# Antibody Fv mutations against a DUF2949 domain-containing protein

The target was a DUF2949 domain-containing protein from Cyanobacteriota.

Target sequence: MRAPTQNELIRFIDQEIDISPDSLAMAIRQSQTSLGSLPMILWQYGLVNLNQLEKIFVWLEDFDTI

Starting Fv, numbered sequentially along each chain (H: marks heavy-chain residues, L: marks light-chain residues, and target residues have no prefix): VH: QVQLVESGGGVVQPGRSLRLSCAASGFTLSVYKMHWVRQAPGKGLEWVAVIKPDESEKYYADSVKGRFTISRDNSKNTLYLQMNSLRAEDTAVYYCARLNRASSLVKNIERIWGQGTMVTVSS VL: DIQMTQSPSTLSASVGDRVTITCRASQSISSYLAWYQQKPGKAPKLLIYKASNLQSGVPLRFSGSGSGTEFTLTISSLQPDDFATYYCQQDYSLITFGQGTKVEIK

Co-folded model of the target and the binder:
Amino acid sequence: MRAPTQNELIRFIDQEIDISPDSLAMAIRQSQTSLGSLPMILWQYGLVNLNQLEKIFVWLEDFDTI
Amino acid sequence: QVQLVESGGGVVQPGRSLRLSCAASGFTLSVYKMHWVRQAPGKGLEWVAVIKPDESEKYYADSVKGRFTISRDNSKNTLYLQMNSLRAEDTAVYYCARLNRASSLVKNIERIWGQGTMVTVSS
Amino acid sequence: DIQMTQSPSTLSASVGDRVTITCRASQSISSYLAWYQQKPGKAPKLLIYKASNLQSGVPLRFSGSGSGTEFTLTISSLQPDDFATYYCQQDYSLITFGQGTKVEIK
């Protein structure tokens, strides 16, 4: 069992979280040049609300299970 | 609103094949683990199969391994169960479901079940 | 393969009774256990997740407890709407259901 790749996470966010493509692209670029994870960057920049952030964390935790 | 709708059930003879479909709406099926669960008449729930977002990761109950294949078509947002070499003991209502394991960090989870489709295997 | 054993298989009770259903796992499943209610002709309805967390919209008379191998669903004061079949389900490794407990009118 494995954690999702960054691309798998990006696809989930793109498909299931109501966020603009430009905002997501900016957050992705920021995650490549900083120590923050993509969900943390989305939260820090106000691009997701708490319910959306929880949805991302639920998905991350469930991904690794069978 | 999220929804799962199964179809393709019917009456078939032993040894024959049947393919069940599960149409998803309100969410992108391919980014979630998806399950089939069945229930024989008057009996309990039995987990059948799971497909993970990576389609190469599929798992089956021992009772159906080698005979059933779970798959999906992302362009149609639809889950499938191909059932080959059907036996009388496969007679059941078949549900598709999204059954996320709960995180300790959330107070509510979304578990989505379809209405079920009936498969009867009899001579 | 994790087996889940429920007891009792059938339970007769009256409105107002305290009802207790138990579920035993063949190995530790930590707290990865859910309880479902099912009525004839309908899909299962989630009541409790992660052993003790009440799902949104479920009446407060339902509660869950336990960890490891032994788990309990309690209905503090049985109501007419509660006559149904109840299933435990582990999701620690794959998914396994208990065989069910039918709660009937006495």

All structures and binding outcomes here are computed predictions, not measurements.

Variant 1. H:Tyr32Asn changed a CDR-H1 tyrosine that lay against Phe12, Glu16 and Trp59 on the target's helices and hydrogen-bonded to Glu16. According to the prediction, the mutation made the binder worse at holding the target than the parent, meaning the best design so far. No reliable pose emerged. Asparagine can form hydrogen bonds, but it probably could not replace the ring's broad contact with two aromatic neighbours.

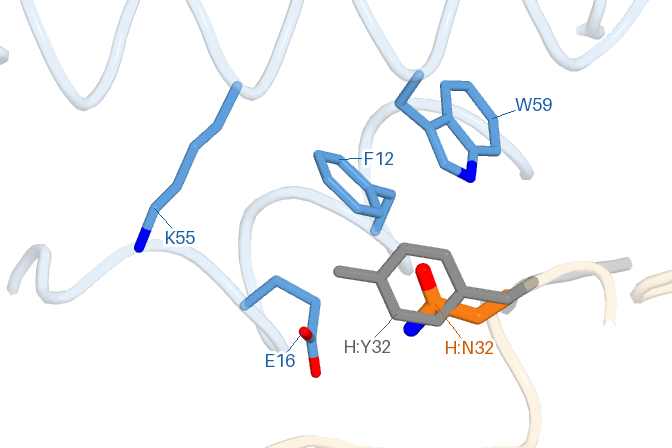
H:Tyr32Asn near Phe12, Glu16, Lys55 and Trp59, with the old side chain in gray, the new one in orange and target residues in blue. Each close-up shows one of several predicted models, with close polar atoms joined by dashes; the text counts only contacts that most of the models share.

Variant 2. H:Lys33Arg altered the next CDR-H1 residue, which formed a salt bridge with Asp62 and a hydrogen bond with Thr65. With this mutation, predicted affinity fell sharply, and the complex could not be modelled with confidence. Arginine keeps the positive charge, so the site may depend on the size and geometry of lysine's compact amino group.

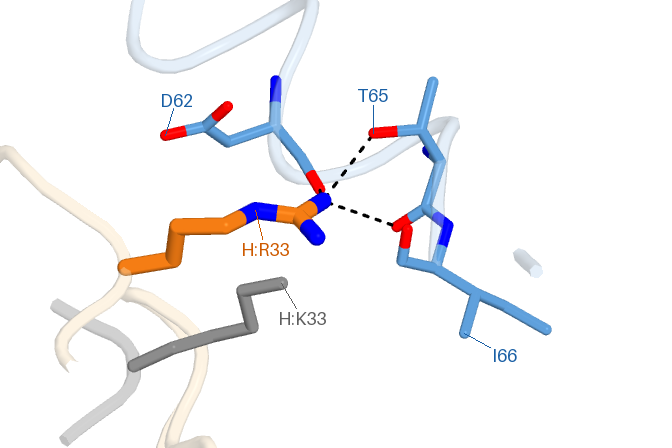
H:Lys33Arg with Asp62, Thr65 and Ile66.

Variant 3. H:Tyr32Leu put an aliphatic side chain in place of the ring that met Phe12, Glu16 and Trp59. It left the modelled hold on the target much looser than the parent's. The pose was again uncertain, but the result suggested that hydrophobicity alone could not substitute for a large, flat ring.

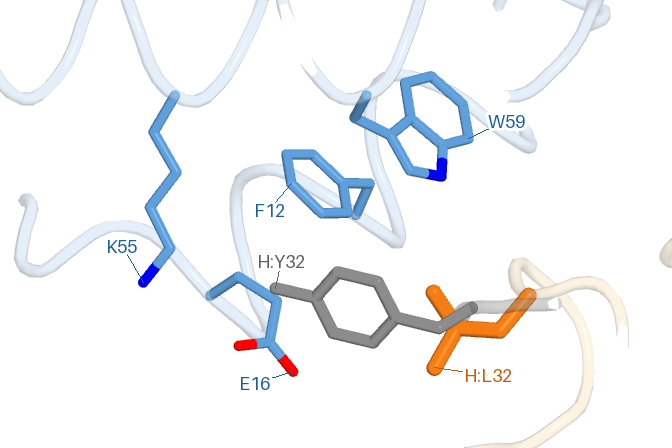
H:Tyr32Leu with Phe12, Glu16, Lys55 and Trp59.

Variant 4. H:Lys52Val replaced a CDR-H2 lysine that donated hydrogen bonds to the backbone of Phe63 and Thr65, near the target's C-terminus. The model said this greatly weakened the interface, and it offered no trustworthy pose. A short, nonpolar valine side chain cannot make those bonds, which probably cost the binder an anchor on the target's tail.

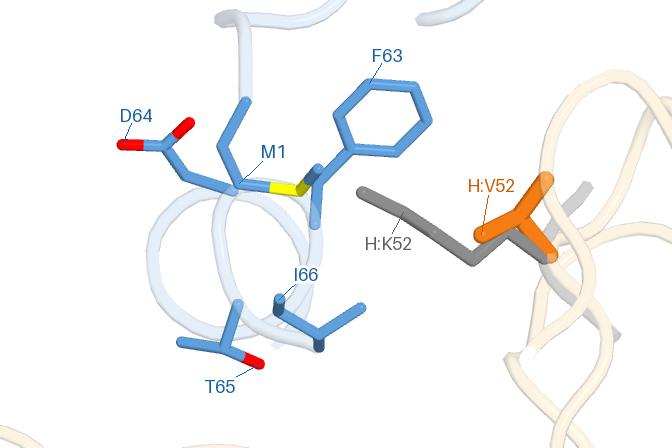
H:Lys52Val laid onto the parent's pose, with Met1, Phe63, Asp64, Thr65 and Ile66.

Variant 5. H:Val31Phe enlarged a CDR-H1 residue that touched Arg11, Phe12 and Glu16 and hydrogen-bonded to Trp59 through its backbone. According to the prediction, it made the binder better at holding the target, and this variant became the parent. Phenylalanine kept those contacts and also reached Gln15 and the surface of Trp59, probably filling the space between the helices more fully. Elsewhere, H:Lys52 gained a salt bridge with Asp64 and H:Ser103 settled against Glu61, while H:Thr28 lost Gln15 and H:Ser30 lost its hydrogen bond to Arg11.

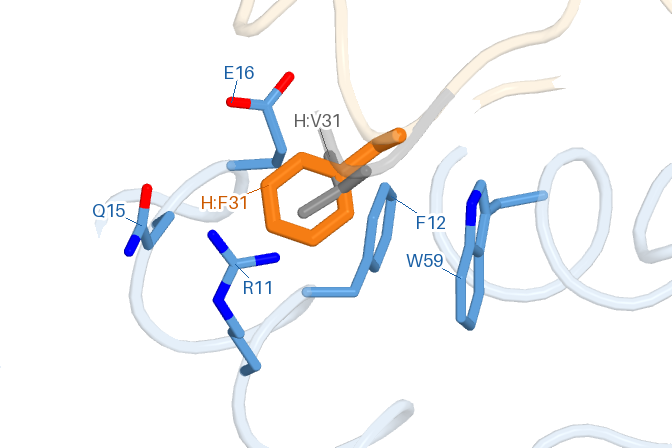
H:Val31Phe with Arg11, Phe12, Gln15, Glu16 and Trp59.

Variant 6. L:Leu94Met changed a CDR-L3 leucine that rested against Ile66, the target's last residue. With it, computed affinity fell, so leucine stayed. Methionine still touched Ile66, and the contacts did not explain the loss. Leucine's particular shape may simply have fitted better.

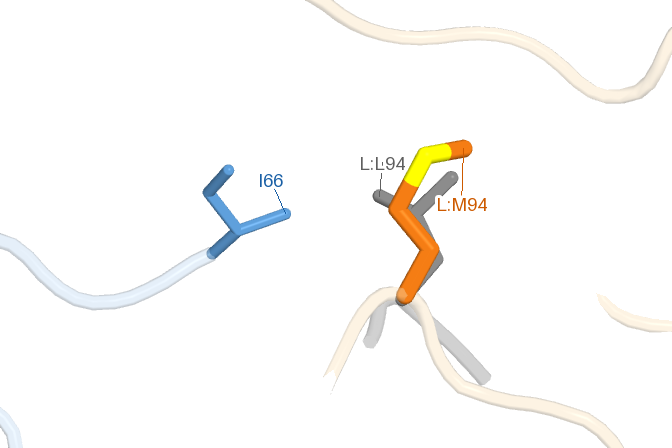
L:Leu94Met with Ile66.

Variant 7. L:Ser93Arg lengthened the adjacent CDR-L3 residue, which had no consistent contact with the target. It left the predicted hold tighter and was carried forward alongside H:Val31Phe. The arginine lay against Ile66, and L:Leu94 regained a backbone-to-backbone hydrogen bond with Ile66 that the starting design had made. No salt bridge appeared, so the benefit probably came from a long side chain helping to seat the tail.

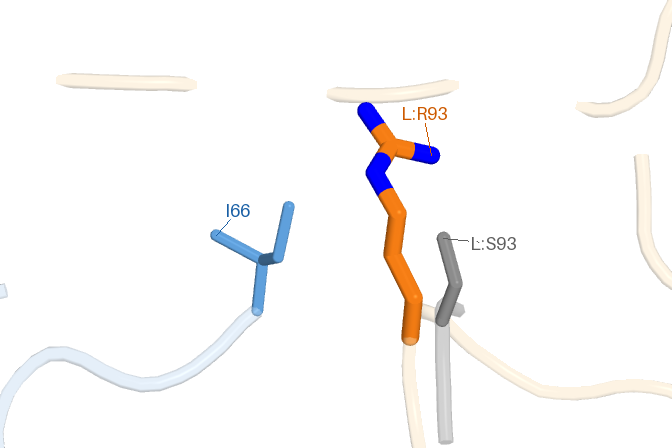
L:Ser93Arg with Ile66.

Variant 8. L:Tyr32Gly removed a CDR-L1 ring that only grazed Glu61. The model said the interface remained about as strong, and the parent was kept. Glycine made no lasting contact with the target, suggesting that this peripheral tyrosine had contributed little.

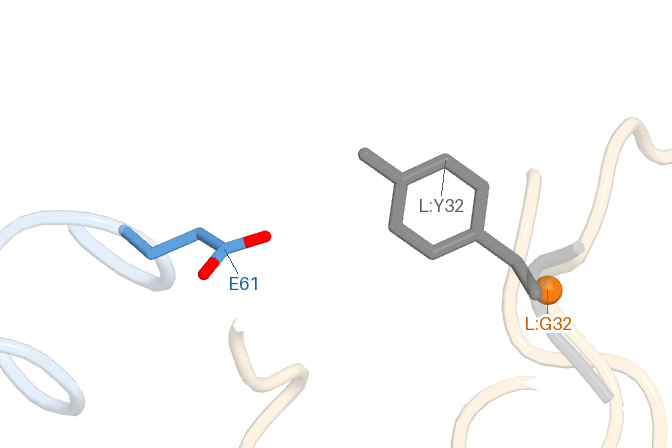
L:Tyr32Gly with Glu61.

Variant 9. H:Arg101Leu replaced a CDR-H3 arginine that touched Thr65 and hydrogen-bonded to Asp62 through its backbone. According to the prediction, the binder became far worse at holding the target. Leucine kept both contacts and added packing against Asp62, and H:Glu110 gained a salt bridge with Lys55. However, H:Asn100 lost contact with Asp62, and the backbone hydrogen bonds from H:Lys107 to Glu54 and from L:Leu94 to Ile66 disappeared. Arginine may have supported the surrounding loops, and its charge probably suited this acidic stretch of the target.

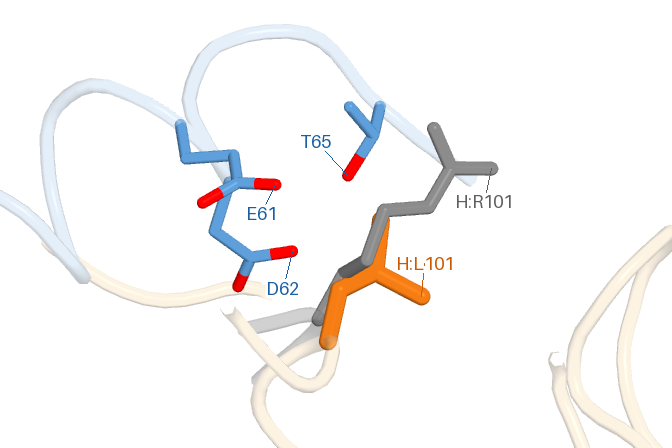
H:Arg101Leu with Glu61, Asp62 and Thr65.

Variant 10. H:Lys33Thr put a short, neutral residue in place of the lysine bonded to Asp62 and Thr65. With this change, predicted affinity dropped steeply. Threonine only brushed Asp62, making neither the salt bridge nor the hydrogen bond, and H:Lys107 lost its backbone bond to Glu54. Taken with the arginine result, this suggested that the site needed both the charge and the dimensions of lysine.

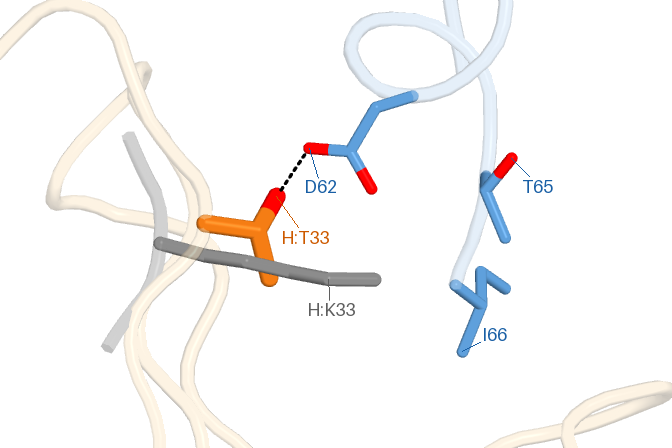
H:Lys33Thr with Asp62, Thr65 and Ile66.

Variant 11. H:Phe31Met exchanged the ring touching Arg11, Phe12, Gln15, Glu16 and Trp59 for a flexible chain. It left the modelled hold looser than the parent's. Methionine kept the first four contacts and the backbone bond to Trp59, but no longer packed against that tryptophan. H:Tyr32 gained packing with Glu16 and H:Lys52 bonded to the Asp64 backbone, while H:Lys107 lost its bond to Glu54. Valine had also lacked the Trp59 packing, making it a likely source of phenylalanine's advantage.

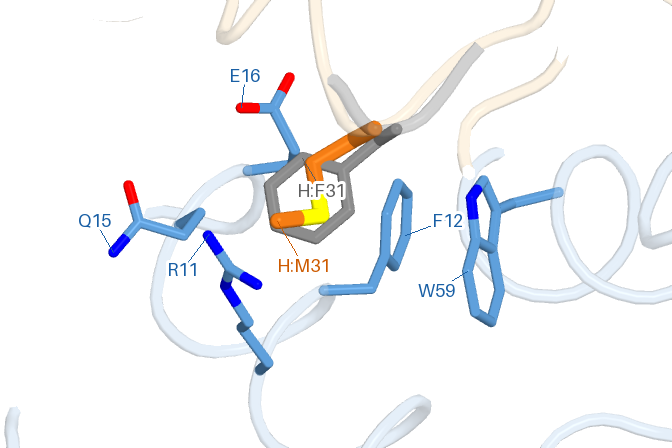
H:Phe31Met with Arg11, Phe12, Gln15, Glu16 and Trp59.

Variant 12. H:Lys33Glu reversed the charge of the residue paired with Asp62 and hydrogen-bonded to Thr65. The model said this severely weakened the interface, and no dependable pose was found. A carboxylate here would probably repel Asp62, in addition to giving up lysine's bonds.

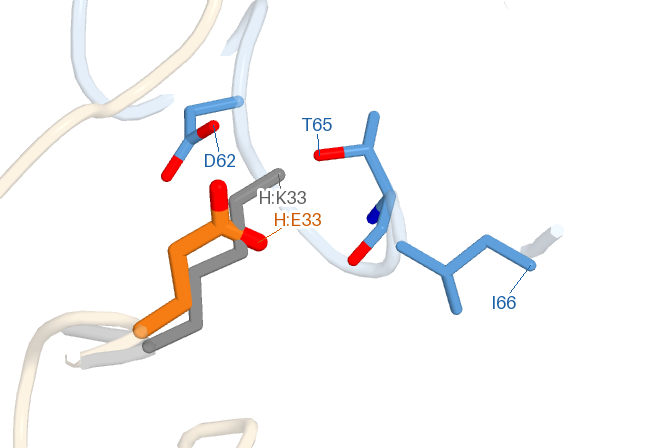
H:Lys33Glu laid onto the parent's pose, with Asp62, Thr65 and Ile66.

Variant 13. H:Glu57Phe placed an aromatic ring at a CDR-H2 position that made only glancing contact with Ile66. According to the prediction, it made the binder much worse at holding the target. The pose was uncertain, and the original contact was too slight to explain the loss. The ring may have crowded the tail or disturbed CDR-H2.

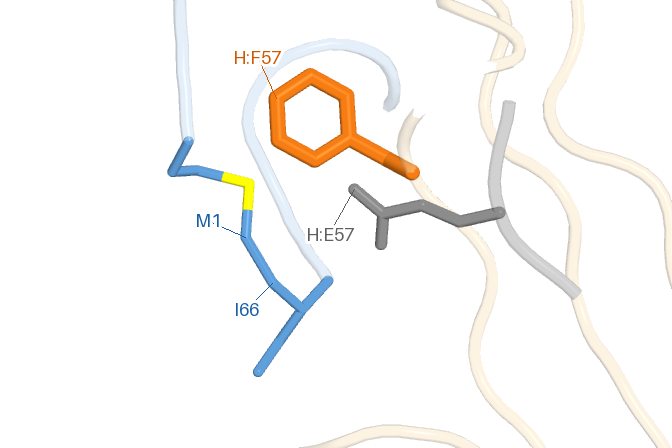
H:Glu57Phe with Met1 and Ile66.

Variant 14. H:Tyr32Ile put a beta-branched residue in place of the tyrosine, which in this parent lay against Phe12 and Trp59 and hydrogen-bonded to Glu16. With it, computed affinity fell a long way. Isoleucine scarcely reached Trp59 and made neither of the other contacts. H:Phe31 also lost its packing with Trp59, although H:Lys33 gained some with Thr65. Like asparagine and leucine, isoleucine was probably too small to span this site.

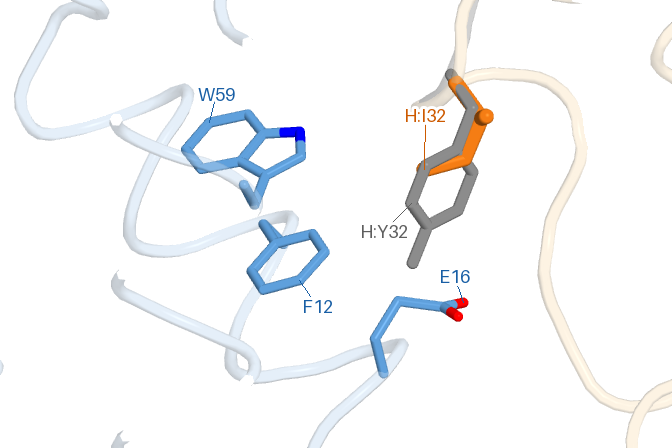
H:Tyr32Ile with Phe12, Glu16 and Trp59.

Variant 15. L:Leu94Ile moved the branch point of a residue that held Ile66 through packing and a backbone hydrogen bond. It left the predicted hold looser, and the parent stood. Isoleucine made no stable target contact. H:Lys33 picked up packing and a hydrogen bond with Ile66, while H:Phe31 lost its packing with Trp59. As with methionine, a different shape seemed to suit the tail less well than leucine.

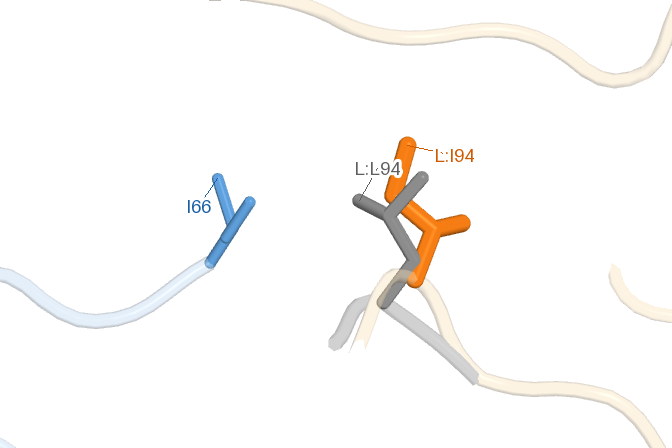
L:Leu94Ile with Ile66.

Variant 16. H:Tyr32Trp enlarged the ring that touched Phe12 and Trp59 and hydrogen-bonded to Glu16. The model said it strengthened the interface, and the mutation was kept. Tryptophan gave up the Glu16 bond but retained both aromatic neighbours and extended to Val58 and Asp62, while H:Lys33 gained contact with Ile66. Across all the substitutions here, broad aromatic packing appeared to matter more than tyrosine's hydroxyl.

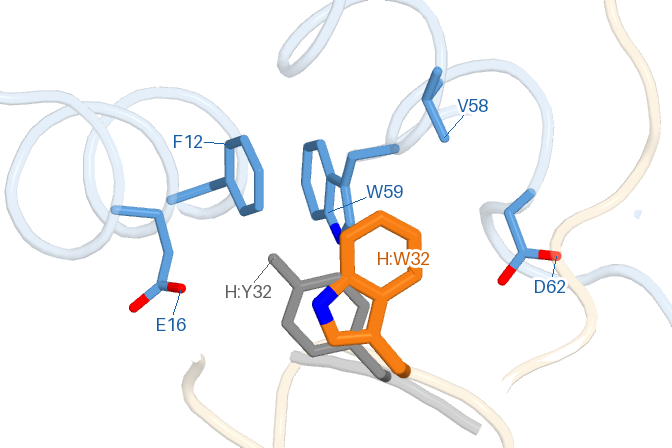
H:Tyr32Trp with Phe12, Glu16, Val58, Trp59 and Asp62.

The best design overall carried H:Val31Phe + H:Tyr32Trp + L:Ser93Arg. It was predicted to bind far better than the starting Fv, and its interface was modelled with confidence.

Final Fv: VH: QVQLVESGGGVVQPGRSLRLSCAASGFTLSFWKMHWVRQAPGKGLEWVAVIKPDESEKYYADSVKGRFTISRDNSKNTLYLQMNSLRAEDTAVYYCARLNRASSLVKNIERIWGQGTMVTVSS VL: DIQMTQSPSTLSASVGDRVTITCRASQSISSYLAWYQQKPGKAPKLLIYKASNLQSGVPLRFSGSGSGTEFTLTISSLQPDDFATYYCQQDYRLITFGQGTKVEIK

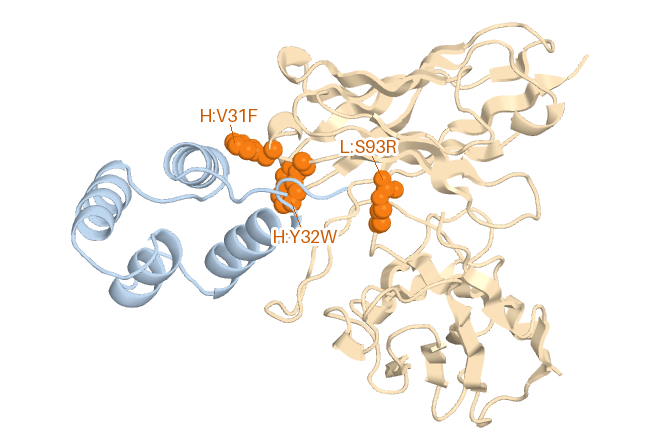
The final complex, with the target in pale blue, the binder in pale orange and side chains that differ from the start as orange spheres.

On the target's helices, the predictions favored large aromatic side chains around Phe12 and Trp59: phenylalanine at H:31, reaching toward Arg11, Gln15 and Glu16, and tryptophan at H:32, reaching toward Val58 and Asp62. Along the acidic C-terminal stretch, they favored specific basic residues: H:Lys33 paired with Asp62, H:Lys52 with Asp64, and H:Arg101 lying against Asp62 and Thr65. At Ile66, they favored the long side chain of L:Arg93 beside L:Leu94, with its close fit and backbone hydrogen bond.

The changes to avoid, by the same predictions, were non-aromatic residues at H:31 or H:32, loss of the basic side chains at H:52 or H:101, and replacement of H:Lys33, even by arginine. Methionine or isoleucine at L:94 and phenylalanine at H:57 were also disfavored. Light contact was no guarantee that a position was free to change, since L:Tyr32 tolerated glycine while H:Glu57 did not tolerate a bulky ring.